# Mutating a minibinder against a MarR family regulator

The target is a MarR family DNA-binding transcriptional regulator from Paenibacillus.

Target sequence: MMPEPSSESIGFLIGQTHRKMANLLSIRLREHDITTEQFSVLYRLHDEDGISQKEIAARSVKDQPTIARILDCLIRKNLVRKEINQNDRRSFQVYLTLQGREKIELMIPIENMTLQDIFGDMEAAELDMFRQIHERLQDRLGLLLEEGERS

Starting binder: SSEKAKRRRRLRKLFLKLIKIYLKLSRAGDKEGAELLEKAMKKKFKKSGYKPLYIVLQDFFDAMMGLPPSKESFYFLFAKQ

This is the structural model for those sequences.
């Protein structure tokens, strides 16, 4: 059985799916007073504590002013703290507080449940195929973006 | 359905509340209380029929033991970088 014909491109469908997934996660995190941006920063610090603001920006694929704004919010919520970098006094390292670590430990299950809700009815083989296709696209995009940067 | 979605939302909220209690017990060194709560959670959420939540619950407790998430877990599939 062929699927119903669609006038929408596959690129549009990929973007639409991404936006809907991000929106669902945002709704669920908002119940716990966390934005997706704040979650992303907390997650990076959970993965590696004590990294610089510059490192957080790079790993989050966001500019430094945006990360600074997010960190200010997290500091006000007592979820992160800053310490001056002893090796570079013009920079500082960012750490999770105890409350911040407790918060992200609760938010990671929320992300997991969201992903499981979205994909939970799919067969393991379908998900493995989906992941493989995604990886191939990412590899190809990496090559094409490198070509565009050289021109 | 709307009723299924509302029930699942309540189960997600209950799960997170119980995880918070579990973490407090664990940090306080109350191993017996934490183990009793873990067992109760596994029984409750297995019987709930909310399979995605039960997978997340199993992964959570496996991680607390230093075990990797199951291969059925989408967290494992998407968190692998």
């Amino acid at each position: 059985m062929m699927p119903e014909p669609s006038s929408e491109s596959i690129g549009f469908l990929i973007g639409q799916t991404h936006r809907k997934m991000a929106n669902l996660l945002s709704i669920r995190l908002r119940e716990h007073d966390i934005t997706t941006e704040q979650f992303s920063v907390l997650y990076r610090l959970h993965d590696e504590d004590g990294i610089s603001q510059k490192e957080i920006a790079a790993r989050s694929v966001k500019d430094q002013p945006t990360i600074a704004r997010i960190l200010d919010c997290l500091i006000r919520k007592n979820l992160v703290r800053k310490e001056i970098n002893q090796n570079d006094r013009r920079s500082f390292q960012v750490y999770l507080t105890l409350q911040g670590r407790e918060k992200i430990e609760l938010m990671i299950p929320i992300e997991n449940m969201t992903l499981q809700d979205i994909f939970g009815d799919m067969e393991a083989a379908e998900l493995d195929m989906f992941r493989q296709i995604h990886e191939r696209l990412q590899d190809r995009l990496g090559l094409l973006l490198e070509e565009g940067e050289r021109s | 359905s709307s009723e299924k979605a509302k029930r699942r939302r309540r189960l997600r909220k209950l799960f997170l509340k119980l995880i918070k209690i579990y973490l407090k017990l664990s940090r306080a060194g109350d191993k017996e209380g934490a183990e009793l709560l873990e067992k109760a959670m596994k029984k409750k959420f297995k019987k709930s029929g909310y399979k995605p939540l039960y997978i997340v619950l199993q992964d959570f407790f496996d991680a607390m033991m230093g075990l990797p998430p199951s291969k059925e877990s989408f967290y494992f599939l998407f968190a692998k970088q």

All structures and outcomes described here are computed predictions that no experiment has verified.

## 1. Arginine 27 to lysine

There is reason to expect that mutating arginine 27 to lysine weakens binding. Arg27, in the binder's first helix, forms salt bridges with the target's Glu102 and Glu105. Lysine keeps the charge, yet the variant cannot be placed reliably, suggesting that shape or hydrogen-bond geometry matters too. Arg27 stays.

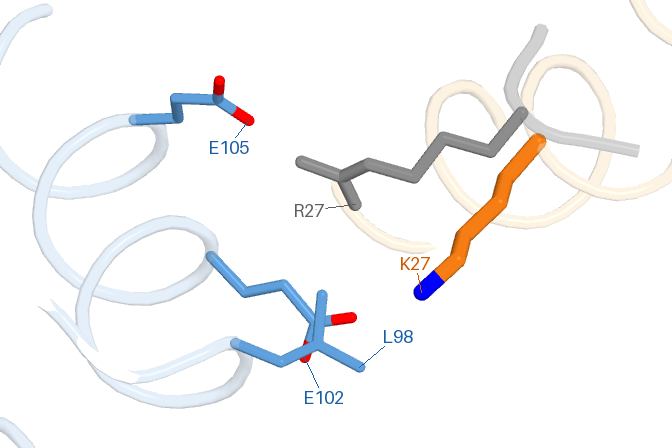
Arginine 27 (gray) to lysine (orange), with target residues Leu98, Glu102 and Glu105 in blue. Each close-up shows one of several predicted models, with close polar atoms joined by dashes; the description keeps to bonds found in a majority of the models.

## 2. Arginine 27 to tyrosine, leucine 53 to isoleucine

Changing arginine 27 to tyrosine and leucine 53 to isoleucine is predicted to weaken binding. Tyrosine cannot form arginine's salt bridges, while isoleucine reshapes a helix 3 side chain that rests on target Met113. No dependable arrangement emerges to separate their effects, and both are dropped.

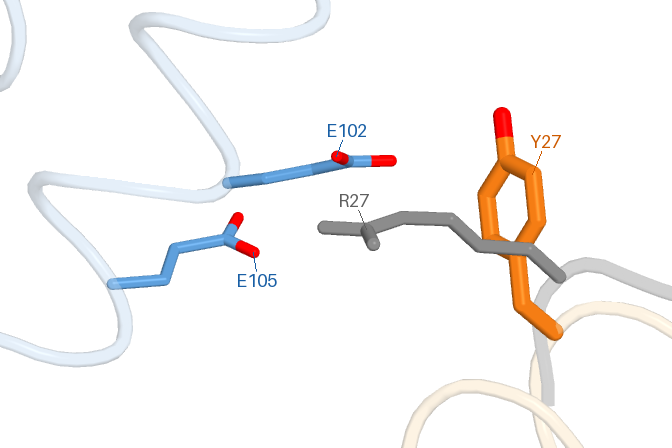
Arginine 27 to tyrosine, overlaid on the earlier pose beside target Glu102 and Glu105.

## 3. Phenylalanine 74 to tryptophan

For phenylalanine 74 to tryptophan, the predicted effect on binding is neutral. Phe74, in helix 4, lies against the target's Gln116, Phe119, Gly120 and Leu127. Tryptophan instead meets target Leu115 and Gln116 and hydrogen bonds to the backbone of Asn112. The trade appears even, so Phe74 remains.

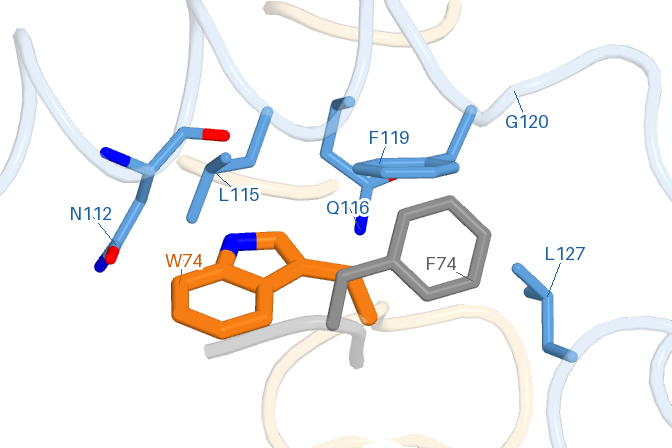
Phenylalanine 74 to tryptophan among target Asn112, Leu115, Gln116, Phe119 and Leu127.

## 4. Leucine 53 to tryptophan

When leucine 53 to tryptophan is introduced into the best design so far, predicted binding declines. The bulky indole may not fit where leucine meets target Met113, though the modelled complex is too uncertain to confirm this. Leu53 is retained.

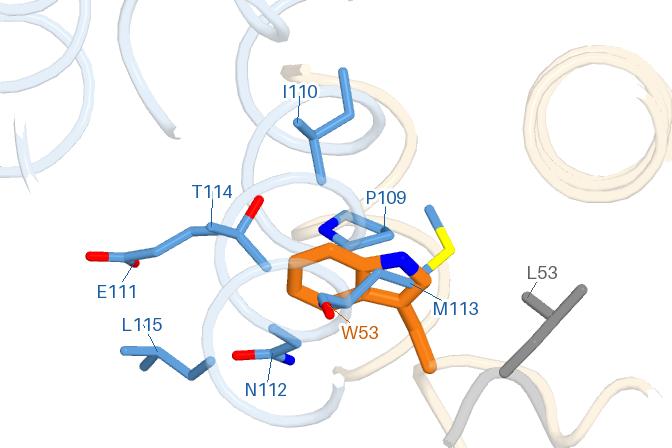
Leucine 53 to tryptophan, overlaid on the earlier pose along target Pro109 through Leu115.

## 5. Arginine 12 to asparagine

With arginine 12 to asparagine, the computed binding outlook is positive. Arg12, in helix 1, touches target Met113 but also presses against the like-charged target Arg28. Neutral asparagine keeps the Met113 contact and probably relieves the repulsion.

The binder also shifts. Its Arg8, Leu23 and Phe60 gain contacts with target Asp121, Glu105 and Pro109, respectively, while salt bridges to target Glu31 and Glu105 are lost. Asn12 is carried forward.

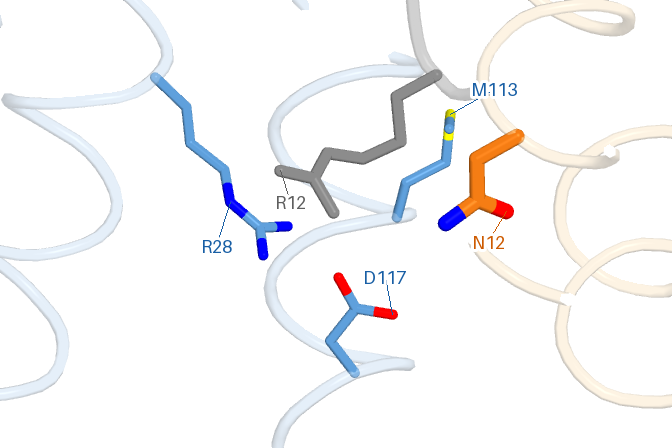
Arginine 12 to asparagine near target Arg28, Met113 and Asp117.

## 6. Valine 56 to arginine, phenylalanine 74 to aspartate

Mutating valine 56 to arginine and phenylalanine 74 to aspartate can be expected to make binding much weaker. Val56, in helix 3, nestles among target Pro109, Asn112, Met113 and Gln116, and Phe74 now covers target Leu115 and Phe119. Burying charge at either site is plausibly costly. The variant finds no convincing placement and is set aside.

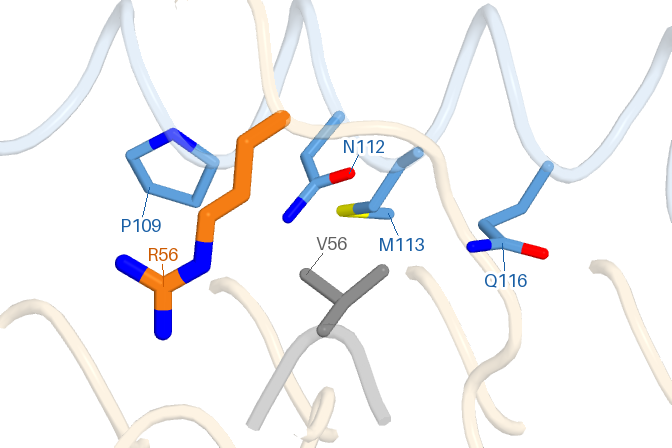
Valine 56 to arginine, overlaid on the earlier pose with target Pro109, Asn112, Met113 and Gln116.

## 7. Methionine 64 to lysine

Changing methionine 64 to lysine leaves predicted binding essentially unchanged. This helix 3 residue exchanges packing against target Glu105 for a salt bridge with it. The attraction may only repay the cost of drawing both charges away from water. Met64 stays.

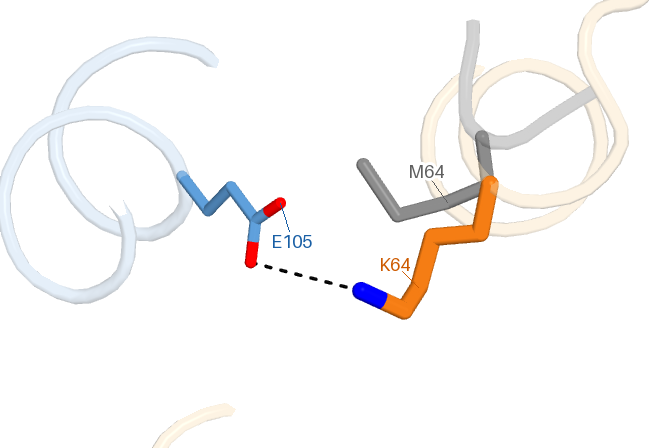
Methionine 64 to lysine beside target Glu105.

## 8. Leucine 77 to alanine

For leucine 77 to alanine, the modelled effect on binding is neutral. Neither side chain makes lasting contact with the target from this helix 4 position, so trimming it presumably costs little. Leu77 is kept.

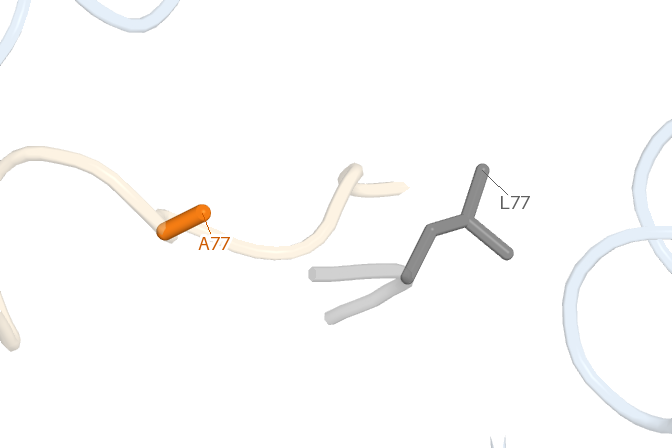
Leucine 77 to alanine, with the old binder overlaid on the new pose and no target residue close enough to draw.

## 9. Asparagine 12 to leucine, leucine 16 to tryptophan, leucine 23 to arginine

When asparagine 12 to leucine, leucine 16 to tryptophan and leucine 23 to arginine enter together, predicted binding falls sharply. All lie along helix 1, where Asn12 meets target Met113, Leu16 meets target Ile110 and Met113, and Leu23 meets target Glu105. Crowding by tryptophan is one possible cause, but the new contacts are unresolved and no single mutation can be blamed. None is kept.

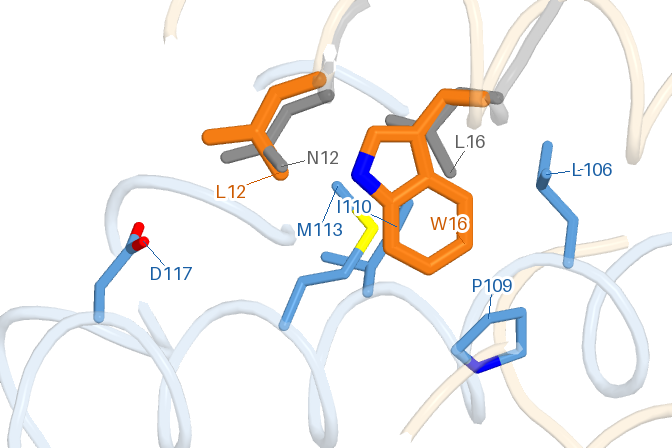
Leucine 16 to tryptophan and asparagine 12 to leucine, overlaid on the earlier pose near target Leu106, Ile110 and Met113.

## 10. Leucine 16 to tryptophan, arginine 27 to phenylalanine, phenylalanine 76 to glutamine

With leucine 16 to tryptophan, arginine 27 to phenylalanine and phenylalanine 76 to glutamine, the predicted binding outlook is strongly negative. Phe76, in helix 4, has no persistent target contact to lose, but replacing Arg27 removes a salt bridge to target Glu102. Tryptophan again adds bulk opposite target Ile110 and Met113, which raises suspicion without isolating it. The binder's placement becomes uncertain, and all three are discarded.

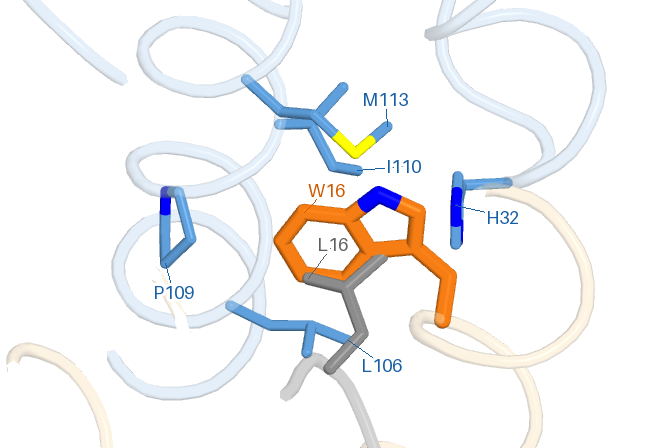
Leucine 16 to tryptophan with target His32, Leu106, Pro109, Ile110 and Met113.

## 11. Leucine 77 to arginine

There is reason to expect that leucine 77 to arginine makes binding neither stronger nor weaker. Where leucine has no regular partner, arginine only grazes target Tyr43 and Glu111, and the binder's Phe76 gains contact with target Leu115. As with alanine, the position seems peripheral. Leu77 remains.

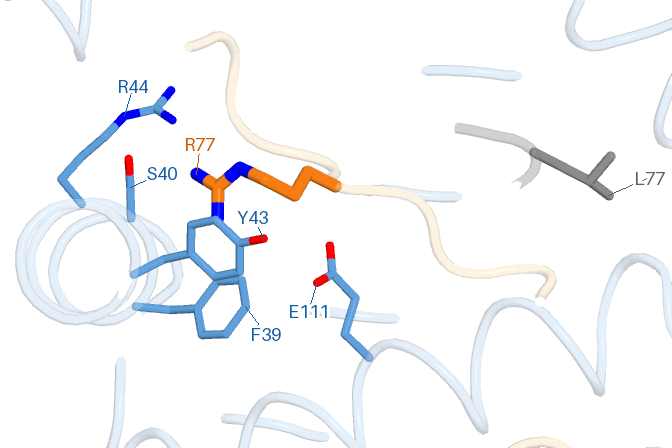
Leucine 77 to arginine near target Tyr43 and Glu111, with the old binder overlaid on the new pose.

## 12. Aspartate 59 to glutamate

Mutating aspartate 59 to glutamate leaves computed binding about the same. The longer helix 3 side chain loses aspartate's hydrogen bond to target Asn112. The binder shifts as well, separating its Arg8 from target Asp121 and its Met64 from target Glu105. These contacts appear dispensable, but with nothing gained, Asp59 stays.

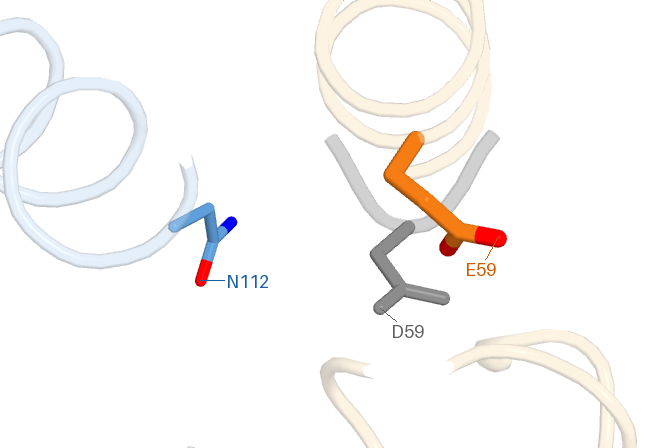
Aspartate 59 to glutamate beside target Asn112.

## 13. Leucine 23 to isoleucine, phenylalanine 74 to isoleucine

For leucine 23 to isoleucine with phenylalanine 74 to isoleucine, the predicted effect on binding is highly favorable. Ile23 keeps the contact with target Glu105 and adds Glu102 and Leu106. Ile74 keeps target Leu115 and Phe119 and adds Gln116 and Leu127.

Elsewhere in the binder, Lys24 gains a salt bridge to target Glu102, Arg27 switches its bridge to target Glu105, and Arg8 loses its bridge. Broader packing may explain the gain, though the credit cannot be divided. Both mutations are carried forward.

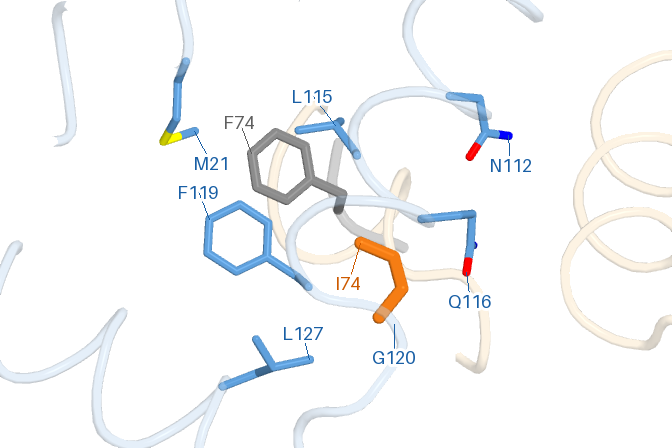
Phenylalanine 74 to isoleucine among target Leu115, Gln116, Phe119 and Leu127.

## 14. Arginine 27 to histidine

When arginine 27 to histidine is introduced into the best design so far, predicted binding improves. Arg27 pairs with target Glu105 but now also lies near the positive target Arg101. Histidine retains packing against target Leu98, Arg101 and Glu102 and hydrogen bonds to Glu105. Being mostly uncharged, it may avoid repulsion while still satisfying the glutamate.

The binder shifts, bringing its Phe78 onto target Met21 and giving up contacts made by its Asp59 and Tyr75. His27 is adopted.

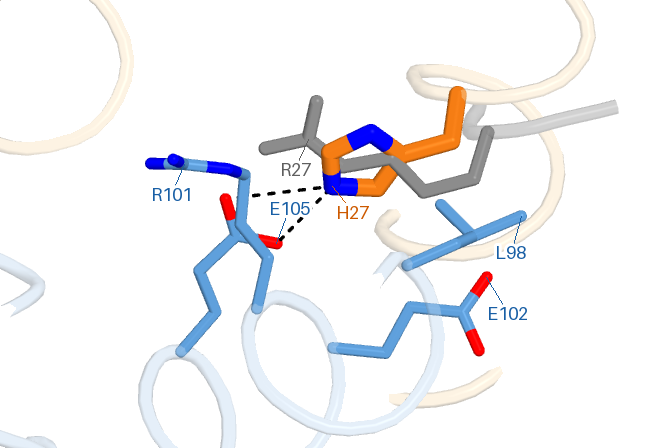
Arginine 27 to histidine with target Leu98, Arg101, Glu102 and Glu105.

## 15. Phenylalanine 60 to aspartate, alanine 79 to phenylalanine

With phenylalanine 60 to aspartate and alanine 79 to phenylalanine, the computed binding outlook is very poor. Phe60, in helix 3, covers target Pro109, a nonpolar ring ill suited to a charged partner. Ala79, in a loop, touches target Phe39 and Tyr43, where a larger residue might not fit. Either change could explain the lack of a well-defined complex, and neither is kept.

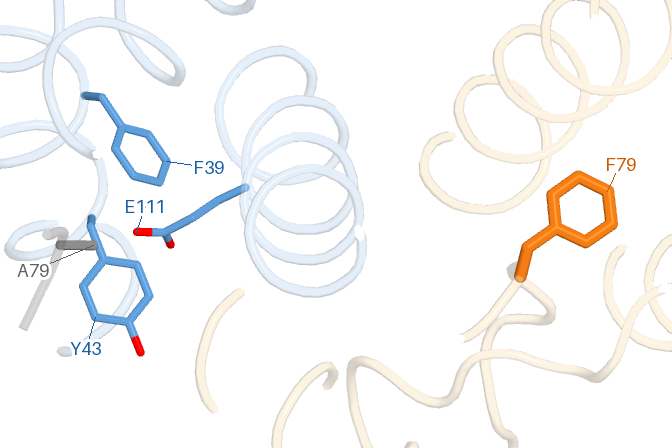
Alanine 79 to phenylalanine, overlaid on the earlier pose near target Phe39, Tyr43 and Glu111.

## 16. Isoleucine 19 to alanine, alanine 63 to arginine, isoleucine 74 to phenylalanine

Together, isoleucine 19 to alanine, alanine 63 to arginine and isoleucine 74 to phenylalanine can be expected to strengthen binding. Position 19, in helix 1, only brushes target Leu106 before and after. Ala63, in helix 3, has no stable partner, whereas the longer arginine hydrogen bonds to target Tyr43 and lies against Ile108.

The restored Phe74 gives up packing on target Leu115 and Phe119 and merely skims Asn112 and Leu127. As the binder moves, its Leu53 and Phe78 lose contact with target Met113 and Met21, respectively. Arginine's reach may offset these losses, but no variant tests it alone. All three mutations are kept.

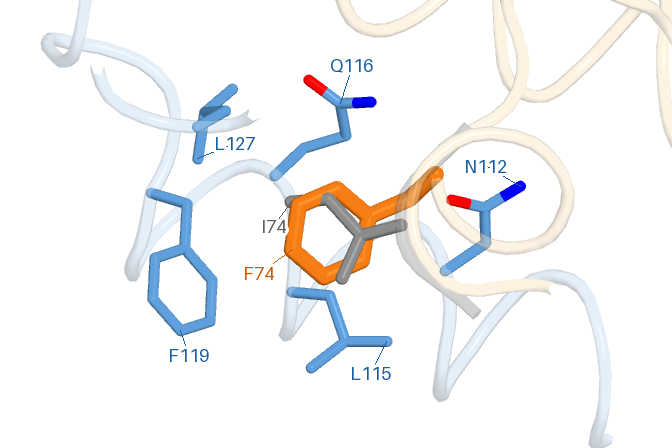
Isoleucine 74 to phenylalanine with target Asn112, Leu115, Phe119 and Leu127.

## 17. Phenylalanine 60 to alanine, lysine 80 to arginine

Changing phenylalanine 60 to alanine and lysine 80 to arginine greatly weakens predicted binding. Lys80, in a loop, has no sustained target contact, while alanine removes the ring covering target Pro109. That loss is a plausible cause, although the mutations are not separated and the variant's orientation is unclear. Both are dropped.

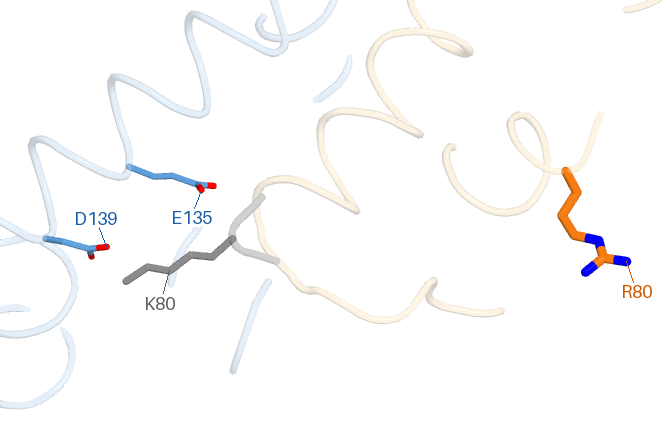
Lysine 80 to arginine, overlaid on the earlier pose near target Glu135 and Asp139.

## What the target wants from a binder

The best design overall is variant 16, which has a confidently modelled interface and is predicted to bind far better than the start. It carries Asn12, Ala19, Ile23, His27 and Arg63.

Final binder: SSEKAKRRRRLNKLFLKLAKIYIKLSHAGDKEGAELLEKAMKKKFKKSGYKPLYIVLQDFFDRMMGLPPSKESFYFLFAKQ

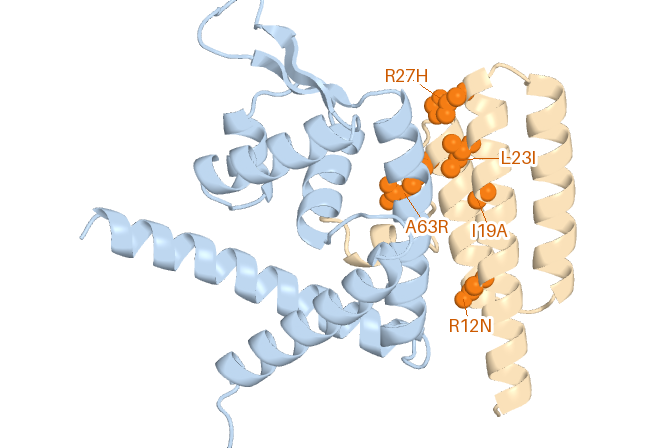
The final complex, with the target pale blue, the binder pale orange and side chains that differ from the start as orange spheres.

The predictions favor a nonpolar center, with binder Phe15, Leu16, Val56 and Phe60 covering the patch formed by target Pro109, Ile110 and Met113. Beside it, the binder's branched Ile23 fits against target Glu102, Glu105 and Leu106.

Around this center, they favor polar residues matched to their neighbors: Lys24 pairing with target Glu102, His27 bonding to target Glu105, and Arg63 reaching target Tyr43. The clearest single-mutation evidence supports asparagine at binder position 12 and histidine at 27, where arginine sits near a target arginine. Binder position 74 accepts several hydrophobic side chains, while 59, 64 and 77 tolerate the changes tried.

In the binder, the predictions disfavor lysine at 27 and tryptophan at 53. On evidence from combined mutations only, they also caution against tryptophan at 16, charge at 56 or 74, and removing the aromatic ring at 60.